Student: The target is an Asp23/Gls24 family envelope stress response protein from Lachnospiraceae.

Target sequence: MSSETAHINTITMQTDGCEGVVKIADDVVAIIAGLAASDVKGVASLGGNVTRDVISRLGIKSIGKGVKLSVDADGQANVTLSVNVRYGYNVPETCAKVQDRVKTAIETMTGLSVGEVNIRVASIVVGKSQQPAEKE

Starting binder sequence: SPPLSKEEKREMFEELFEAFFRILEENDIPAREWAKENQEELEELIESMRAAGFDPIFIEVMEEMMEKVLEEN

Predicted complex (target, then binder):
């Protein structure tokens, strides 16, 4: 898959500005990366704006705000995202799983090659999210 | 790298959307109410992704998950 047909610049059309559609496509990839990270056991939430107020107010766009995505000169996607890790989980192991899940999701959806997935651990979270779905 | 099968893609995308809805529920946001409030934006997003050539399986799963959430009571 070449970069010209990818989700980066194939949708150059005017909505409310010259970047509306292209920006939406980049936002979707960022959202998918964030969802893939959130699906990993041990990740309590993204370090960005996945709070109740942001989710209910901004909708789907808020999930991707904590994700930085760029495509370098070699055509590789480079991703940086922040996560909050649940207390009791091995941080390096959890981050490695996040890297793998995010890479797979992006490569599958877009056909881009993923170069780096940089994970920032914003916090360690305790409380009710510490207890995954085990016996009641 | 070799592409995932149609079934593997569908399963992966379904897991992603289920994770999203789980996040909503954990934040006391019912998925149905979220989907209703964002339905027009999601439909516009789907059309943009379709025009951009996103994987049709992803789009299909997104549409299915939206319909399921909006229609079930």
């Amino acid at each position: 898959m070449s970069s010209e047909t990818a989700h980066i610049n194939t949708i150059t059309m005017q909505t409310d500005g010259c970047e509306g559609v292209v920006k939406i496509a980049d936002d979707v990839v960022a959202i998918i990366a964030g969802l893939a990270a959130s699906d990993v056991k041990g990740v309590a939430s993204l370090g960005g704006n996945v709070t109740r107020d942001v989710i209910s107010r901004l909708g789907i766009k808020s999930i991707g705000k904590g994700v930085k995505l760029s495509v370098d000169a070699d055509g590789q996607a480079n991703v940086t995202l922040s996560v909050n890790v649940r207390y009791g989980y091995n941080v390096p192991e959890t981050c490695a799983k996040v890297q793998d899940r995010v890479k797979t999701a992006i490569e599958t959806m877009t056909g881009l090659s993923v170069g780096e997935v940089n994970i920032r651990v914003a916090s360690i979270v305790v409380g009710k999210s510490q207890q995954p779905a085990e016996k009641e | 790298s070799p592409p995932l099968s149609k079934e593997e893609k569908r399963e992966m995308f379904e897991e992603l959307f289920e994770a999203f809805f789980r996040i909503l529920e954990e934040n006391d946001i019912p998925a149905r109410e979220w989907a209703k409030e964002n339905q027009e934006e999601l439909e516009e997003l789907i059309e943009s992704m379709r025009a951009a050539g996103f994987d049709p399986i992803f789009i299909e799963v997104m549409e299915e998950m939206m319909e399921k959430v909006l229609e079930e009571n």

Tutor: Every structure and binding outcome here is a computed prediction, not a laboratory measurement.

Student: What does W34F do to the binder?

Tutor: It is expected to help a great deal. The tryptophan in the second helix lies against target G59 and I60; phenylalanine keeps both and also reaches I55. Binder I23 now meets target I63, and binder N27 meets target T51 and I55. The smaller ring may let the binder settle closer to this hydrophobic patch. This becomes the parent sequence.

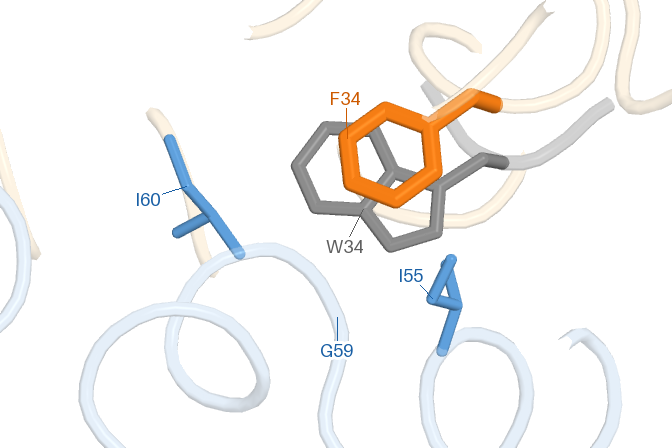
W34F beside target I55, G59 and I60, with the old side chain in gray, the new one in orange and target residues in blue. In every panel, a dashed line is a polar contact in that particular model; some don't hold up in repeat predictions, and the text doesn't count them.

Student: And K36L, in the same helix?

Tutor: Predicted binding is about the same. Neither lysine nor leucine holds a contact with the target, so the added hydrophobic surface has no partner there. K36 stays.

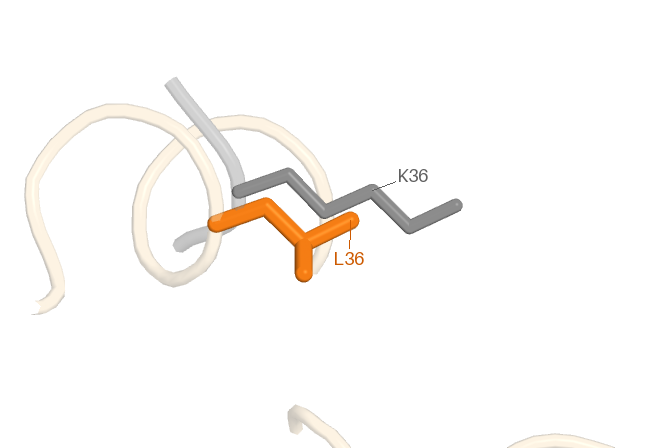
K36L, with no target residue near enough to draw.

Student: How does F13Y fare?

Tutor: It is a better predicted binder and becomes the parent sequence. Both rings rest against target T108 and M109 from the first helix. Tyrosine adds a hydroxyl, but no new hydrogen bond to the target appears, so the contacts leave the gain unexplained.

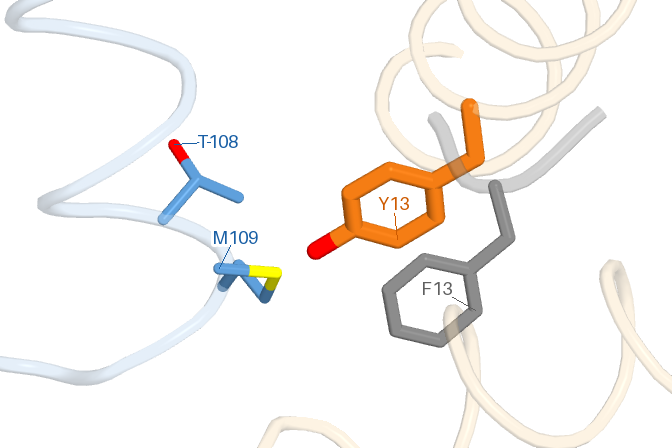
F13Y with target T108 and M109.

Student: What about E15H?

Tutor: It makes little predicted difference. Binder E15, in the first helix, sits near the like charge of target D39 but forms a salt bridge with target R101. Histidine gives up both interactions and only grazes D39, so relief and loss may cancel. E15 stays.

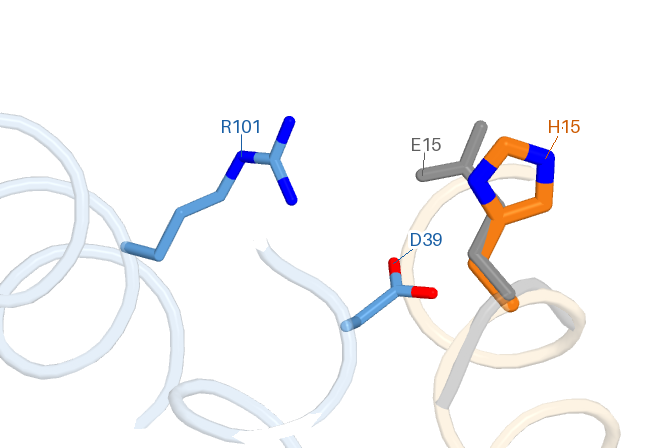
E15H with target D39 and R101.

Student: What happens with F20Y?

Tutor: That is expected to hurt. From the first helix, F20 touches target L35, I60 and I63, while tyrosine loses I60. A hydroxyl is probably hard to accommodate among these nonpolar side chains. The mutation is dropped.

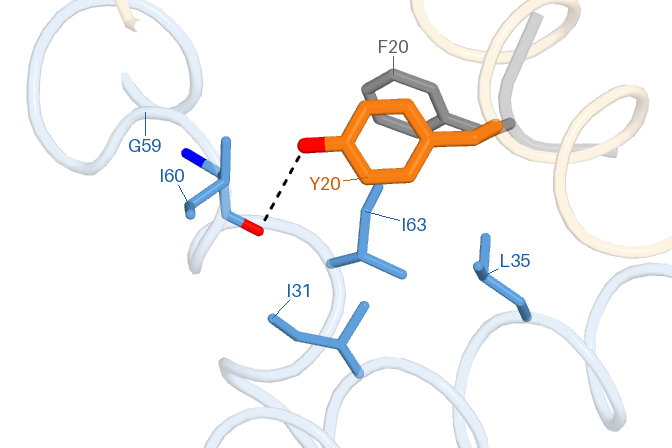
F20Y with target I31, L35, G59, I60 and I63.

Student: And R22G/D28N together?

Tutor: The design is a poorer predicted binder, so neither is kept. Glycine removes the salt bridge from binder R22 to target D39 and may loosen the first helix. In the following loop, D28 only brushes target R52, whereas N28 makes a backbone hydrogen bond to it. I suspect R22G, but the pair does not separate the two effects.

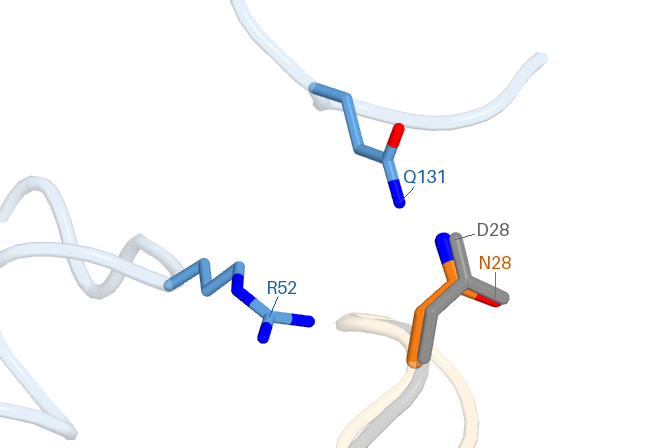
D28N, from the R22G/D28N design, with target R52 and Q131.

Student: What comes of F20L/L45M?

Tutor: The pair is expected to help. Leucine at binder position 20 keeps target L35, I60 and I63, so those contacts need no aromatic ring. In the second helix, L45 touches only target V28, while the longer, more flexible methionine also reaches I31 and I60. That wider hydrophobic coverage could explain the gain, though neither mutation can be credited alone. Both join the parent sequence.

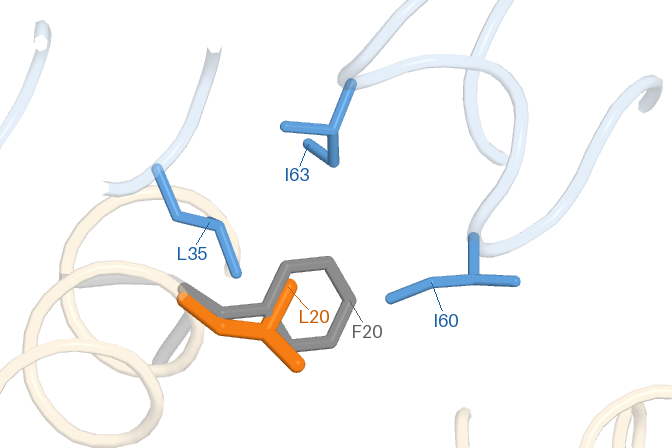
F20L, from the F20L/L45M design, with target L35, I60 and I63.

Student: How about N38Q?

Tutor: Expected binding hardly moves. The asparagine in the second helix just skims target G59. Glutamine, one carbon longer, lies against G59 and hydrogen bonds to the backbone of target I60. A new bond need not be a net gain, perhaps because these polar groups already bond well with water. N38 stays.

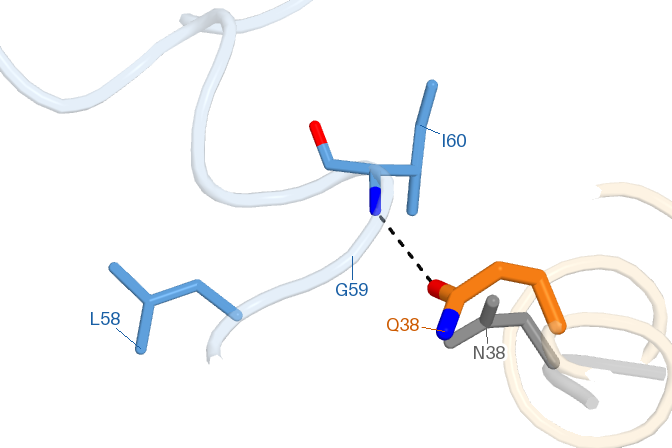
N38Q with target L58, G59 and I60.

Student: What does D28G do?

Tutor: It is expected neither to help nor to hurt. In the current parent sequence, D28 makes a backbone hydrogen bond to target R52, and glycine has no lasting contact. This loop bond seems dispensable, but with nothing gained, D28 stays.

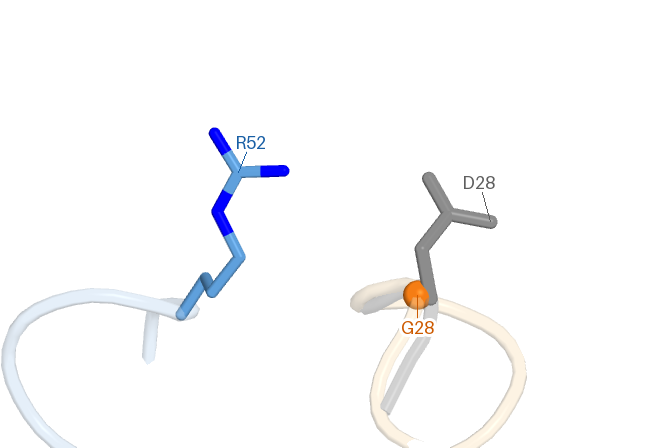
D28G with target R52.

Student: What about E15H on the current parent sequence?

Tutor: Again, predicted binding is essentially unchanged. Here E15 lies near target D39 without the salt bridge to target R101, and histidine again only grazes D39. Since removing the like charge still brings no gain, that repulsion probably costs little. The mutation is left out.

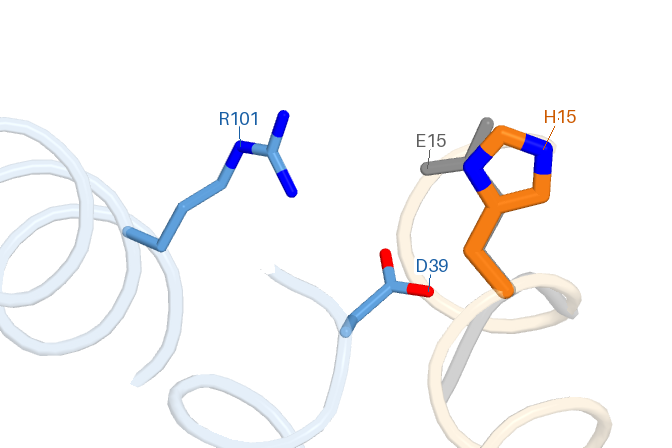
E15H on the updated parent sequence, with target D39 and R101.

Student: And the combination E15H/D28G?

Tutor: It comes out level with the parent sequence in predicted binding. H15 removes the like charge beside target D39, and G28 trades the backbone bond to target R52 for a faint touch. Both are neutral together as they are apart, and neither is kept.

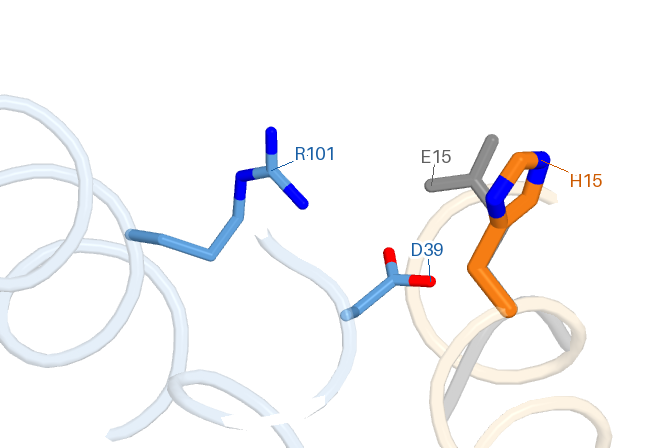
E15H, from the E15H/D28G design, with target D39 and R101.

Student: What is the outcome for D55Y?

Tutor: It is a far poorer predicted binder. Binder D55, in the loop before the third helix, rests on target M109, and their backbones share a hydrogen bond. Tyrosine loses both interactions and meets target A25, V28 and T110 instead. Binder F54 also loses target V28 and M109, and binder L20 loses target I60. New contacts, from binder L4 to target T108 and a salt bridge from binder E41 to target K61, do not compensate. The loop seems to be unseated, and D55 stays.

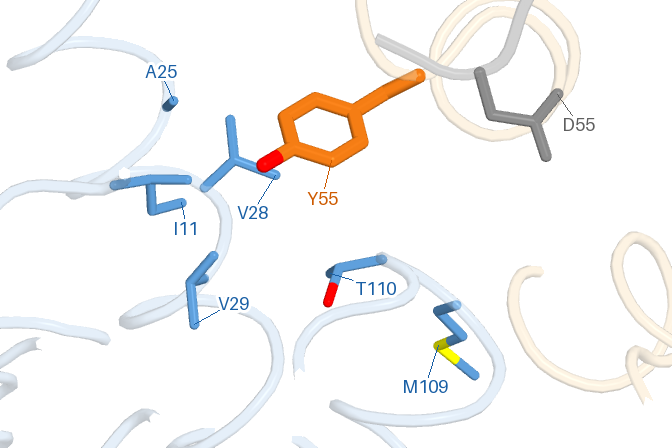
D55Y with target I11, A25, V28, V29, M109 and T110, the old binder overlaid on the new pose.

Student: What about L16W?

Tutor: It is expected to hurt. L16, in the first helix, sits against target L35 and A36. Tryptophan keeps those and adds I32, A105 and M109, while binder M12 loses target A105. The large ring may crowd its neighbours, so touching more of the target need not mean fitting better. L16 stays.

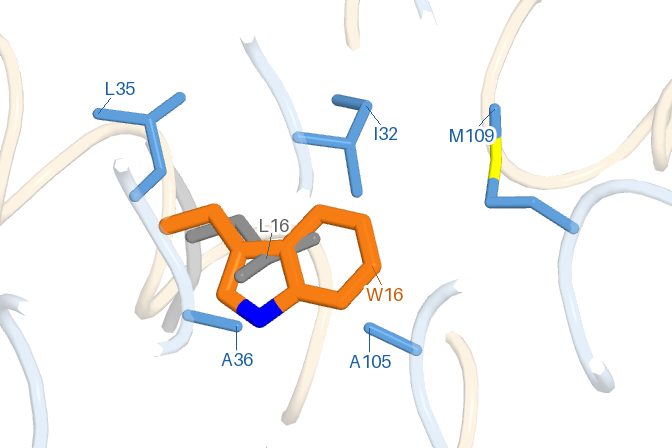
L16W with target I32, L35, A36, A105 and M109.

Student: How does K9M/F58H do?

Tutor: Predicted binding is much poorer. Methionine in the first helix touches target T108, just as K9 does. In the third helix, F58 contacts target I32 and M109; histidine keeps M109 and hydrogen bonds to its backbone, but loses I32. Binder D55 lets go of target M109, and binder M45 of target I31, although the binder's L4, M12 and L16 gain contacts around target T108 and M109. A polar ring in a hydrophobic spot is the likelier cause, but K9M cannot be cleared. Both are dropped.

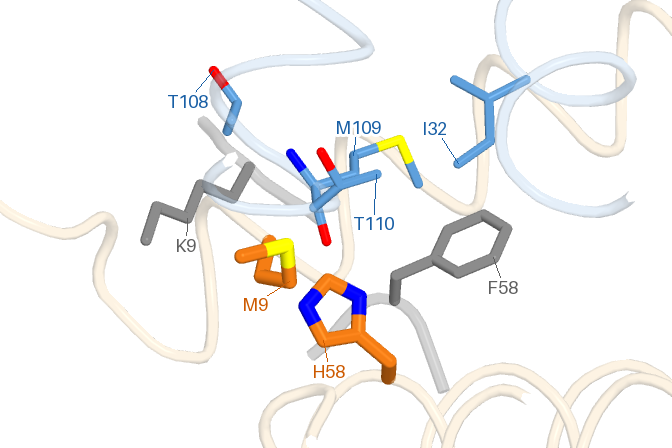
K9M/F58H with target I32, T108, M109 and T110.

Student: And L24Q?

Tutor: It is expected to hurt badly. L24, in the first helix, makes only glancing contact with target I55, which hardly explains so large a loss. The glutamine design has no reliable predicted pose, so its contacts cannot be read. Leucine may support the binder's own hydrophobic core, but that is a guess. L24 stays.

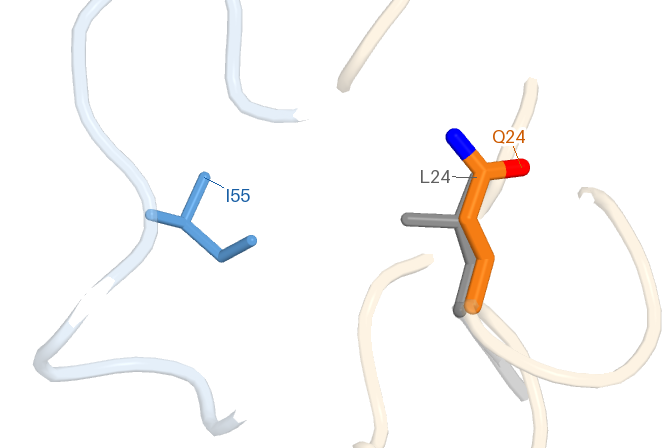
L24Q with target I55.

Student: What does D55P give?

Tutor: A much poorer predicted binder. Proline still touches target M109, but the backbone hydrogen bond is gone, and binder F58 loses target I32. Binder L16 gains target M109 and binder I23 gains target S38, without making up the loss. Proline restricts the backbone and has no amide hydrogen to donate. Since tyrosine also loses this bond, the loop geometry around D55 probably matters. The mutation is dropped.

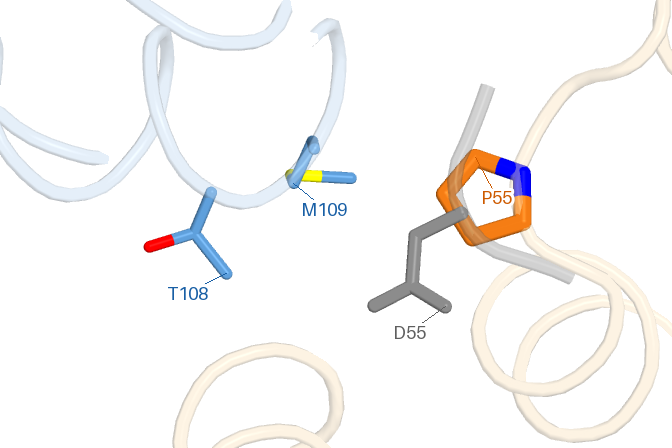
D55P with target T108 and M109.

Student: What about A52G?

Tutor: No real change in binding is expected. The alanine in the second helix has no persistent target contact, and glycine only brushes target V22, K23 and I24. The position seems peripheral, and A52 stays.

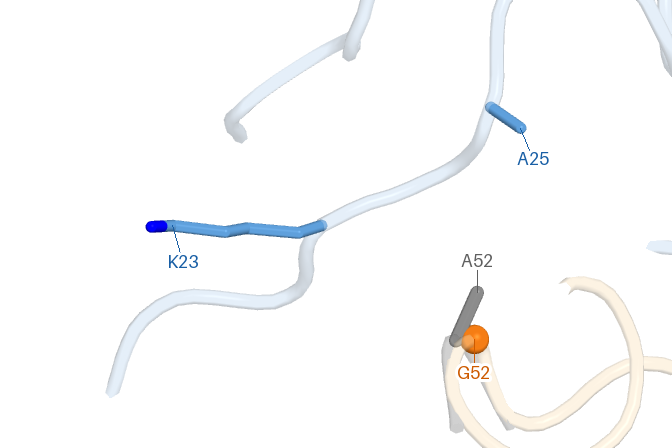
A52G with target K23 and A25.

Student: Which design is best overall?

Tutor: The one carrying F13Y/F20L/W34F/L45M. It is a far better predicted binder than the start, and its interface is modelled with confidence.

Final sequence: SPPLSKEEKREMYEELFEALFRILEENDIPAREFAKENQEELEEMIESMRAAGFDPIFIEVMEEMMEKVLEEN

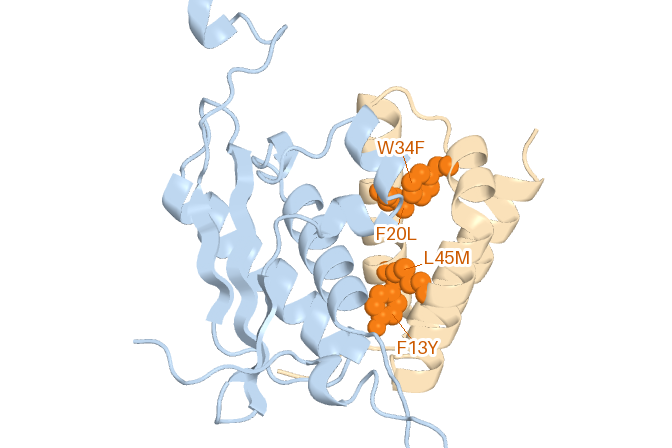
The final complex, with the target in pale blue, the binder in pale orange and the side chains that differ from the start as orange spheres.

Student: So what does this target want from a binder?

Tutor: The predictions favor well-fitted nonpolar side chains over its hydrophobic helical surface. Binder L16 and L20 cover target L35, A36, I60 and I63, and binder F34 covers target I55, G59 and I60. Binder M45 spans target V28, I31 and I60, with L20 and M45 supported as a pair. Size matters: phenylalanine is favored over tryptophan at binder position 34, and leucine over tryptophan at 16.

Around target T108 and M109, they favor tyrosine at binder position 13, with F54 and F58 as nonpolar partners for M109 and D55 holding the backbone hydrogen bond. The salt bridge from binder R22 to target D39 looks worth keeping, though the evidence for R22, like that for F58, comes from a double mutation.

They argue against tyrosine at binder position 20, glutamine at 24, tyrosine or proline at 55, and probably histidine at 58. Binder positions 15, 28, 36, 38 and 52 tolerate the neutral substitutions seen here, and neither an extra hydrogen bond nor one less like charge is enough by itself to improve predicted binding.